User: Which surface of the IS66 family accessory protein TnpB does this nanobody cover?

Target: MEPWIMLFNSFSGLHVYLYRQPTDMRKSFEGLSGIVSSALDANPLSGDVFVFLNKRRDRIKLMLWDRDGFWIFYKRLEKGTFQLPAIDSSMDAVELSYDMLWLMIAGIDSNFIKRRPRYVLKNGTTC

Starting nanobody: QVQLVESGGGLVQPGRSLRLSCAASGYDLSTGYVAWYRQAPGKQRELVASIYRGGRTKYADSVKGRFTISRDNGKNTVYLQMNSLKPEDTAVYYCNVGIGTYWGQGTQVTVSS

Here is the predicted structure of the unmutated complex.
Amino acid sequence: MEPWIMLFNSFSGLHVYLYRQPTDMRKSFEGLSGIVSSALDANPLSGDVFVFLNKRRDRIKLMLWDRDGFWIFYKRLEKGTFQLPAIDSSMDAVELSYDMLWLMIAGIDSNFIKRRPRYVLKNGTTC
Amino acid sequence: QVQLVESGGGLVQPGRSLRLSCAASGYDLSTGYVAWYRQAPGKQRELVASIYRGGRTKYADSVKGRFTISRDNGKNTVYLQMNSLKPEDTAVYYCNVGIGTYWGQGTQVTVSS
């Protein structure tokens, strides 16, 4: 089982917010929490996933509060970059669906993906 | 599609109350960050109140003690109860989810004698 597949399955019920400004990857728990609270006016303790990319977009951090502490998941690409989604937002963040986060991490350009129909329960939101 | 519809705005006298509603389709308001923003003519849009997963709330200093944000998960609706309205509360009020990702069309609140 791929470790990042296990991680993303845990995220399926959470909101994912991508910070759109380049982030210095030397920032850790305090620095990233500061971005969430001051720049996004959001709650870093909400349990939701906050995503940060460096300027070159070859490094990504995912941060979330889990019960009694923060997790940071950090990946460096040895080749290539993460593709920012083409989503218009009036603020420094954009909410990603779980599927969009997965595609970005996997290196799949979402602009060339066509979703096929799937059954959806009345209260099932796939975003 | 995510759609947000604000309602409850209007013209009221100072000191009176209004309750704004934001109804959502295609987005579950009970699990997300939901905020009310307002924008007066010629001014930048400003945060008024927010409610987070778990029910924690935050308010702008200018509205603390007068405004209350709440949510009704059964109706997928978020409310802004605005008491003791002042002329400086005059603005278009917007519902926002996804930290700027989705916005409603806004509802006008005018506080004037």
């Amino acid at each position: 089982m791929e470790p990042w597949i296990m991680l993303f399955n845990s995220f399926s019920g959470l909101h994912v917010y991508l910070y759109r400004q380049p982030t210095d990857m030397r920032k850790s728990f305090e620095g990233l929490s500061g971005i969430v609270s001051s720049a996004l006016d959001a709650n870093p303790l909400s349990g939701d996933v906050f995503v940060f990319l460096n300027k070159r977009r070859d490094r990504i951090k995912l941060m979330l509060w889990d019960r009694d502490g923060f997790w940071i998941f950090y990946k460096r690409l040895e080749k290539g970059t993460f593709q920012l989604p083409a989503i218009d937002s009036s603020m420094d963040a954009v909410e990603l669906s779980y599927d969009m986060l997965w595609l970005m991490i996997a290196g799949i350009d979402s602009n060339f993906i066509k979703r096929r129909p799937r059954y959806v329960l009345k209260n099932g939101t796939t975003c | 599609q995510v759609q947000l519809v604000e309602s409850g705005g209007g013209l009221v006298q100072p000191g009176r109350s209004l309750r704004l509603s934001c109804a959502a389709s295609g987005y579950d308001l009970s699990t997300g960050y939901v905020a009310w923003y307002r924008q007066a003519p010629g001014k930048q849009r400003e945060l008024v109140a927010s409610i987070y997963r778990g029910g924690r709330t935050k308010y702008a200093d200018s509205v603390k003690g007068r405004f209350t944000i709440s949510r009704d998960n059964g109706k997928n609706t978020v409310y802004l109860q605005m008491n003791s309205l002042k002329p400086e509360d005059t603005a278009v009020y917007y519902c926002n989810v996804g930290i700027g990702t989705y916005w409603g069309q806004g509802t006008q609140v005018t506080v004037s004698s």

Reply: It covers a hydrophobic patch around target Y17, L40 and A93, bordered by polar residues including H15, D41, D48 and E95. All structures and binding changes here are computed, not measured. Swaps are made in the nanobody, each on the best design so far, called the parent sequence.

User: Is the Y27M plus Y52S variant expected to keep, gain or lose binding?

Reply: Y27 in CDR1 packs against and hydrogen-bonds to target H15 and E95, while Y52 in CDR2 rests on target A42 and N43. The variant likely loses much of its binding. No reliable pose emerges, perhaps because two aromatic surfaces disappear.

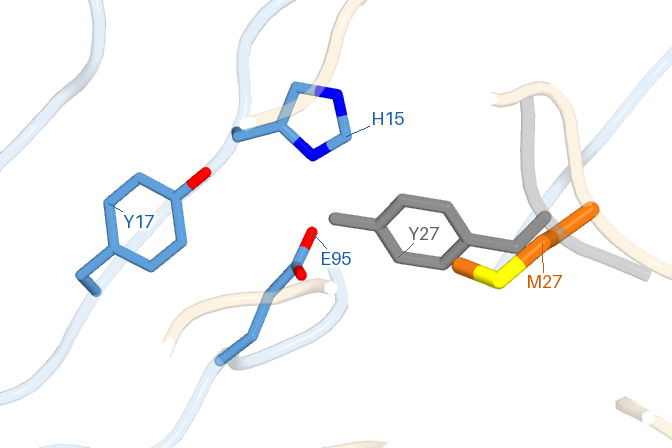
Y27M is overlaid on the parent pose, with the old side chain gray, the new orange, and target H15, Y17 and E95 blue. These views use one predicted model apiece and draw its polar contacts as dashes; some don't hold up in repeat predictions, and the text doesn't count them.

User: Would Y33H with G98N make predicted binding weaker or stronger?

Reply: Y33 grazes target Y17 and D41, and G98 grazes target Y17, V94 and E95. Far weaker, most likely. The complex is uncertain, and those faint contacts don't explain why.

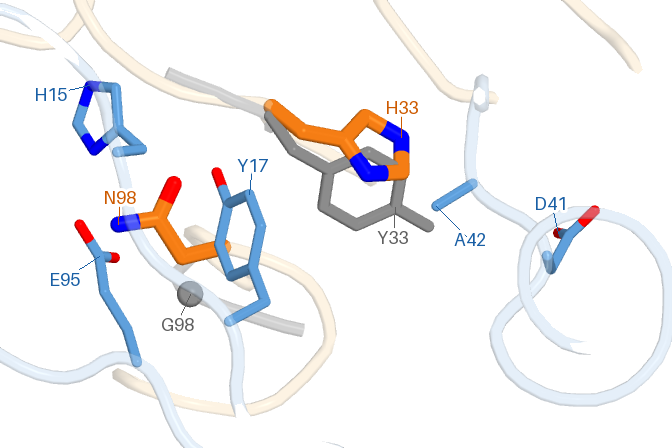
Y33H and G98N are overlaid on the parent pose near target Y17, D41 and E95.

User: Should I worry about I99L with T101Y?

Reply: In CDR3, I99 sits against target Y17, L40 and A93, and T101 hydrogen-bonds to target E95's backbone. Yes, binding is predicted to worsen greatly, with no dependable pose. Either new shape may fit poorly.

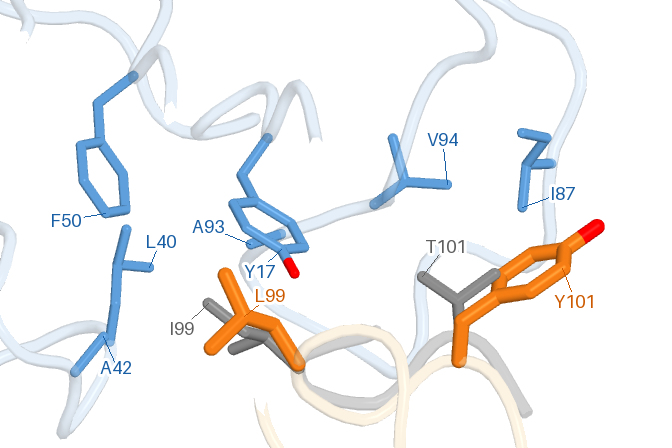
I99L and T101Y appear with target Y17, L40 and A93.

User: Predict which way Y27Q shifts affinity.

Reply: This again replaces the ring contacting target H15 and E95. Affinity likely drops sharply, and no convincing pose forms. Glutamine can hydrogen-bond, so this parent probably needs tyrosine's ring or reach.

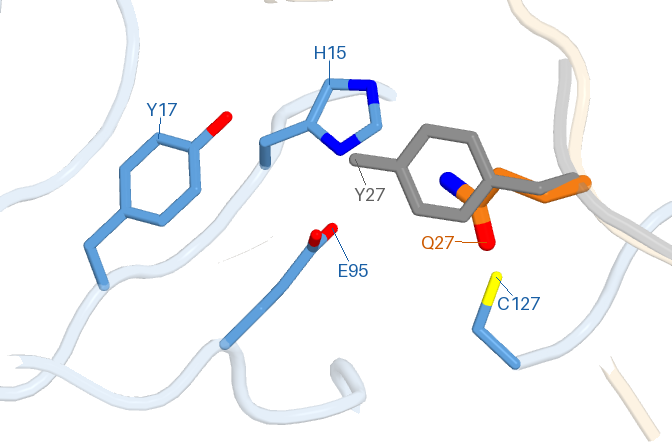
Y27Q is overlaid on the parent pose beside target H15 and E95.

User: Is Y33R with R56Q expected to keep, gain or lose binding?

Reply: Y33 brushes target Y17 and D41, and R56 brushes target N43. The variant likely gains binding and becomes the parent sequence. R33 packs against target D41, forming a salt bridge and a hydrogen bond to its backbone, while Q56 has no stable contact. Binder S50 and Y52 also bond to that aspartate. Charge pairing plausibly helps, though neither swap is isolated.

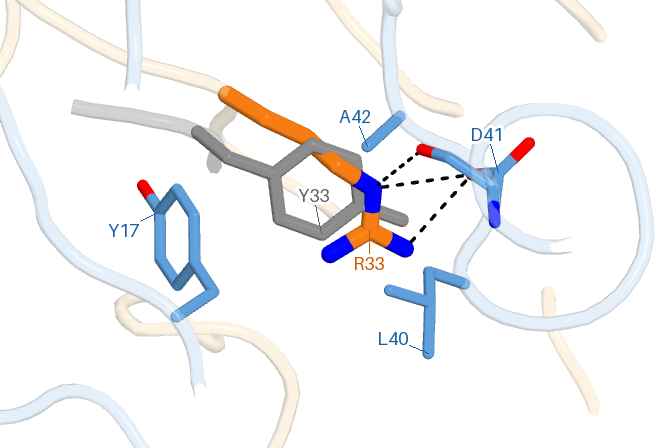
Y33R appears with target L40, D41 and A42.

User: Would modelled binding be weaker or stronger with G32D and R33H?

Reply: G32 skims target H15, and R33 pairs with target D41. Weaker, most likely. The pose shifts, D32 packs against target H15 close to the negative E95, and H33 hardly reaches target D41. Repulsion and the missing salt bridge could both contribute.

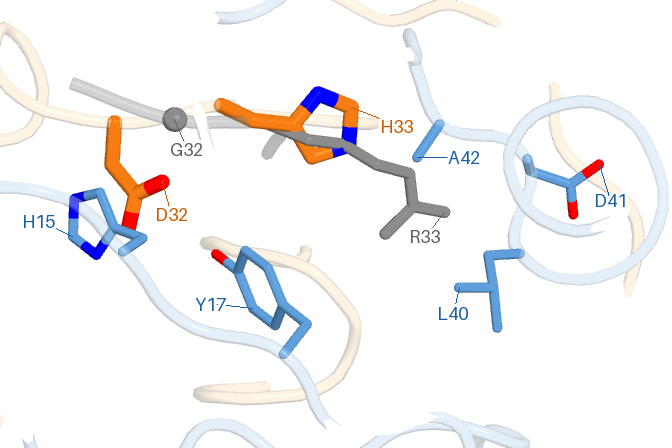
G32D and R33H appear with target H15 and D41.

User: Are G98V and I99Y together cause for concern?

Reply: G98 lightly touches target Y17, V94 and E95, while I99 occupies the hydrophobic patch. Yes, predicted binding is far worse. No trustworthy pose remains, possibly because the added bulk crowds the interface.

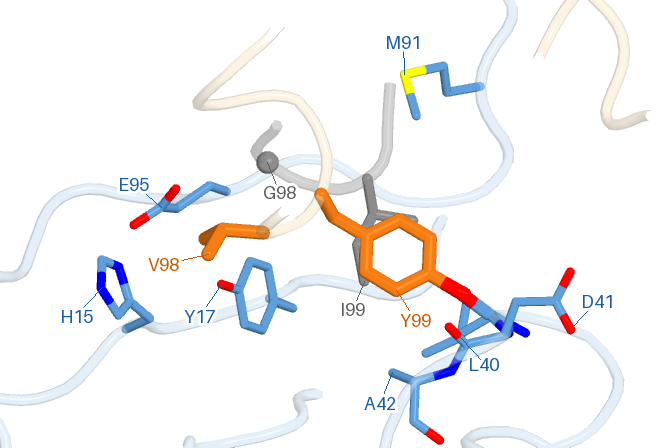
G98V and I99Y appear with target Y17, L40 and E95.

User: In which direction does T31N move predicted affinity?

Reply: T31 packs against and hydrogen-bonds to target H15. Affinity likely falls. N31 bonds to target G13's backbone and, through its own backbone, to target H15. Those bonds may not replace threonine's packing.

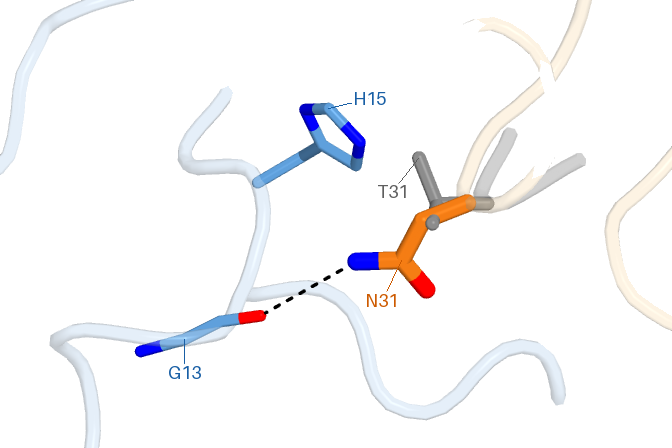
T31N appears with target G13 and H15.

User: Is binding expected to hold, rise or fall with G55D and G100R?

Reply: G55 has no lasting contact, while G100's backbone hydrogen-bonds to target S89 and S90. Binding likely falls steeply, leaving the pose unresolved. Arginine might crowd that loop, though G55D could also matter.

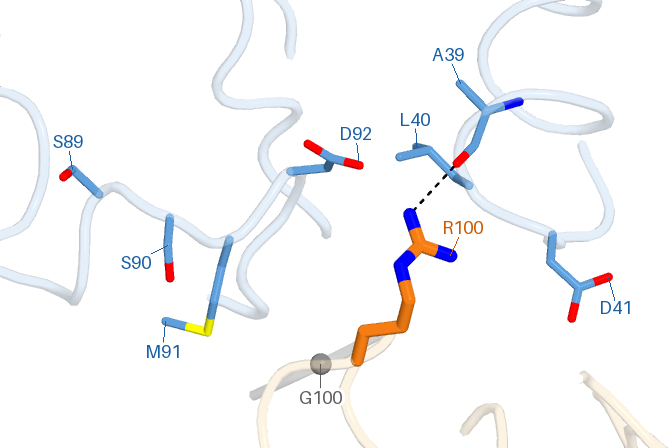
G100R appears with target S89, S90 and M91.

User: Would R53Q have weaker or stronger predicted binding than the parent sequence?

Reply: R53 forms a salt bridge with target D48 and bonds to target S46's backbone. Stronger, most likely, so the swap carries forward. Q53 hydrogen-bonds to target D48, and binder L47, Y52 and T101 gain packing. The shorter side chain may let these residues settle closer.

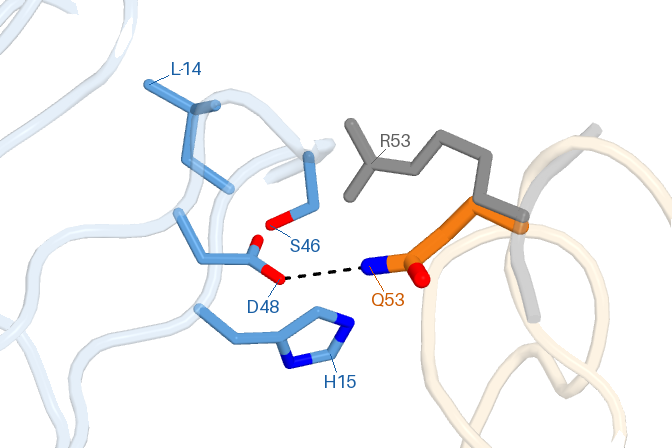
R53Q appears with target S46 and D48.

User: Should T31I with G100A worry me?

Reply: T31 hydrogen-bonds to target H15, and G100 now skims target S89, S90 and M91. Yes, binding is predicted to deteriorate badly, without a credible pose. Losing either the hydroxyl or glycine's flexibility could be responsible.

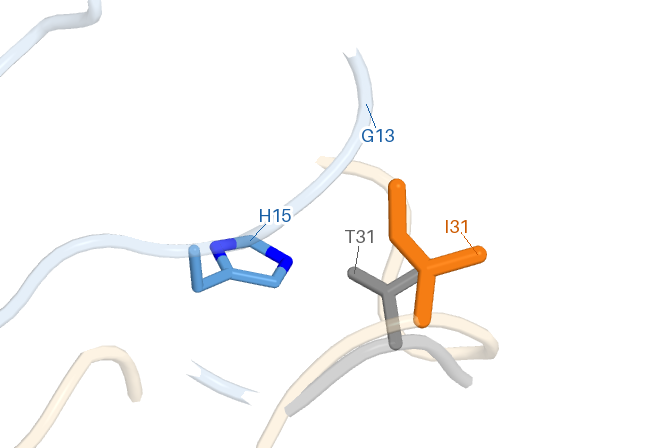
T31I appears with target G13 and H15.

User: Predict how I99P shifts affinity.

Reply: I99 nestles among target Y17, L40, A42, M91 and A93. Affinity likely drops a long way. P99 retains only the contacts with target Y17, L40 and A42, and binder Y27 and T31 each lose a bond to target H15. Proline probably underfills the patch and constrains the loop.

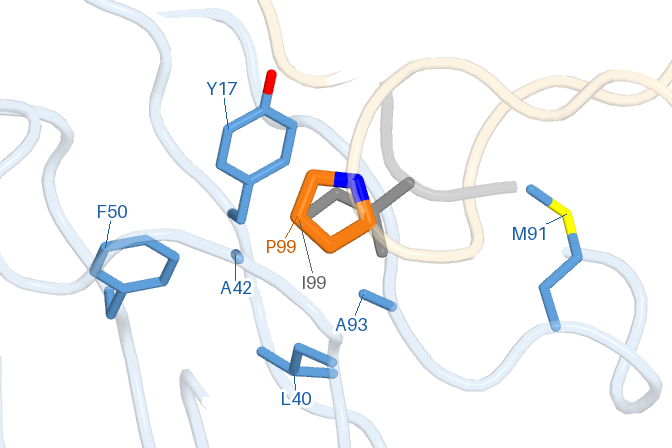
I99P appears with target Y17, L40, M91 and A93.

User: Do you expect G32S to keep, gain or lose binding?

Reply: G32 only grazes target H15. The variant likely gains binding and becomes the parent sequence. S32 hydrogen-bonds to that histidine, suggesting that a small, neutral hydroxyl group suits this spot.

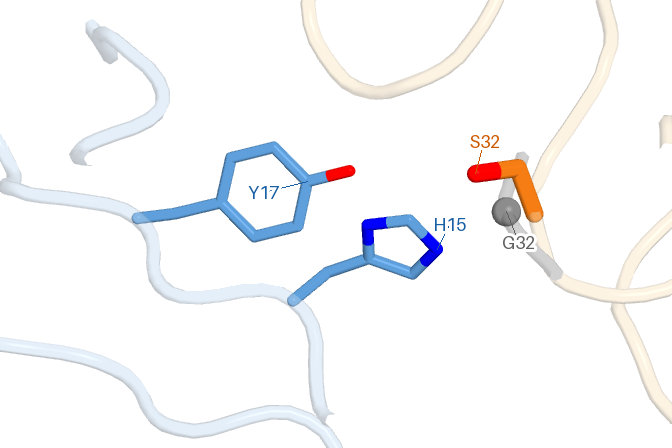
G32S appears with target H15 and Y17.

User: Would R33Y with Y52D weaken or strengthen predicted binding?

Reply: Both R33 and Y52 bond to target D41, and Y52 lies across target D41, A42 and N43. Weaken it greatly, most likely. No reliable pose emerges, perhaps because that aspartate loses these partners while a negative charge arrives nearby.

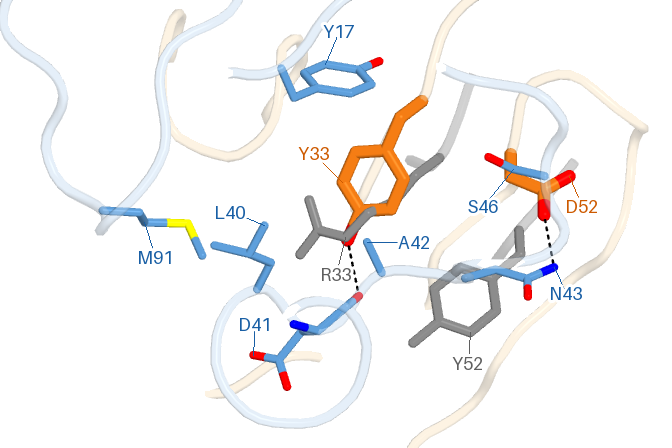
R33Y and Y52D appear with target D41, A42 and N43.

User: Need I be concerned about Q56Y?

Reply: Q56 brushes target N43. Yes, binding is predicted to worsen. Y56 makes no persistent contact, and binder Y52 gains a bond to target D41's backbone, so the contacts don't explain the decline.

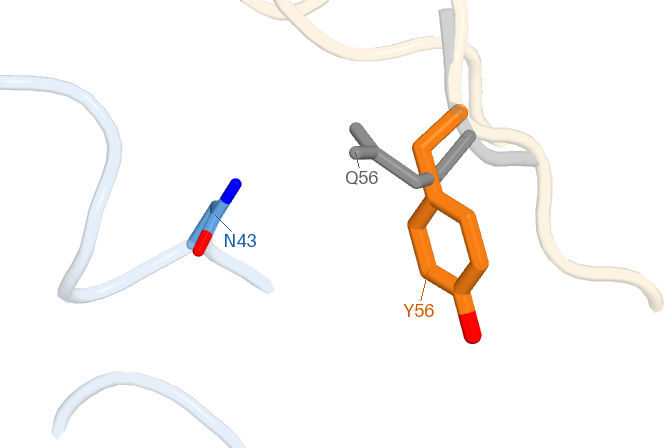
Q56Y appears with target N43.

User: Which way are Y52F and I99T expected to move affinity?

Reply: Y52 bonds to target D41 and covers D41 through N43, while I99 contacts target Y17, L40, A42 and A93. Predicted affinity drops sharply. The pose shifts, F52 keeps the packing without the bond, and T99 loses target A42. The missing hydrogen bond or added polarity in the hydrophobic patch may be responsible.

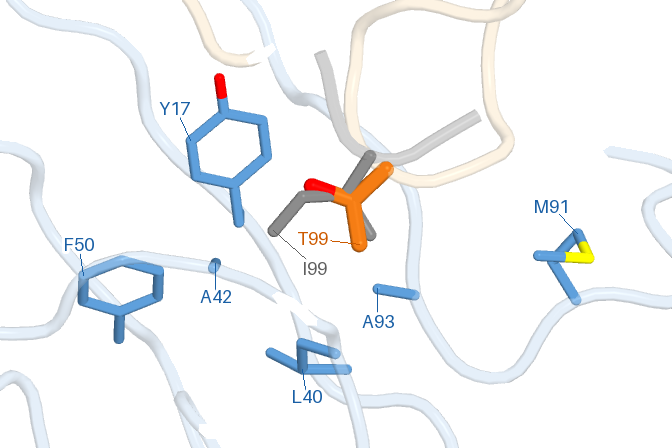
I99T appears with target Y17, L40, A42 and A93.

User: Is G26K with Y52D expected to keep, gain or lose binding?

Reply: G26 has no stable contact, while Y52 bonds to target D41 and covers D41 through N43. The variant likely gains binding, and both swaps stay. K26 finds no steady partner, but D52 hydrogen-bonds to target N43 and packs against target S46. Binder R33, K58 and I99 gain contacts with target A42, S37 and F50, respectively, while binder Y27 and T31 lose contacts with target H15.

Neither swap is isolated. Still, the earlier loss with R33Y and Y52D suggests that D52 may need the positive R33 nearby.

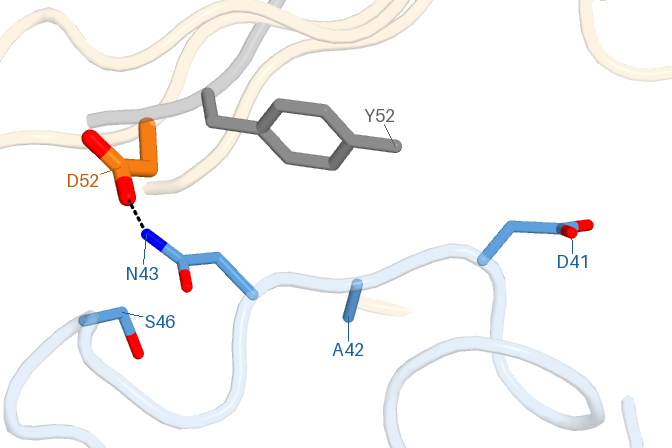
Y52D appears with target D41, N43 and S46.

User: Which design is best overall?

Reply: The one carrying G26K, G32S, Y33R, Y52D, R53Q and R56Q, which has a confidently modelled interface and is predicted to bind far better than the start.

Final nanobody: QVQLVESGGGLVQPGRSLRLSCAASKYDLSTSRVAWYRQAPGKQRELVASIDQGGQTKYADSVKGRFTISRDNGKNTVYLQMNSLKPEDTAVYYCNVGIGTYWGQGTQVTVSS

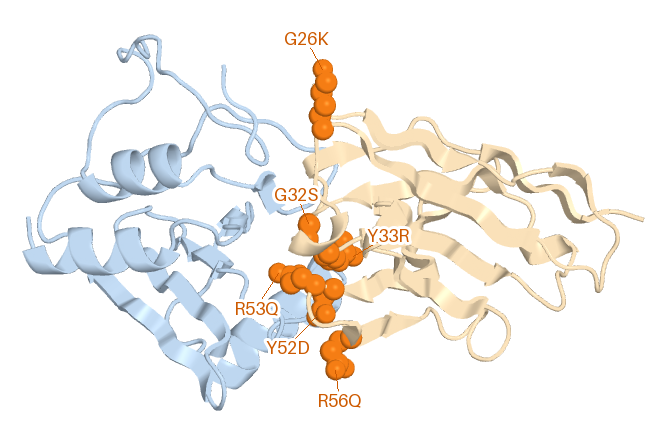
The final complex shows the target pale blue, the binder pale orange and the changed side chains as orange spheres.

User: What does this target want from a binder?

Reply: The predictions favor isoleucine at binder position 99 against target Y17, L40, A42, F50 and M91, with arginine at 33 addressing target D41. Around these, they favor polar partners: T31 and S32 near target H15, D52 at target N43 when R33 is present, Q53 at target D48, and T101 at target E95. Binder Y37, L47, K58 and W103 add contacts, though no variant tests them.

They disfavor replacing I99 or T31, placing tyrosine at 56, and removing Y27 while it engages target H15. Enlarging G98 or G100, or putting a negative charge at 32, also looks risky, although that evidence comes only from paired swaps.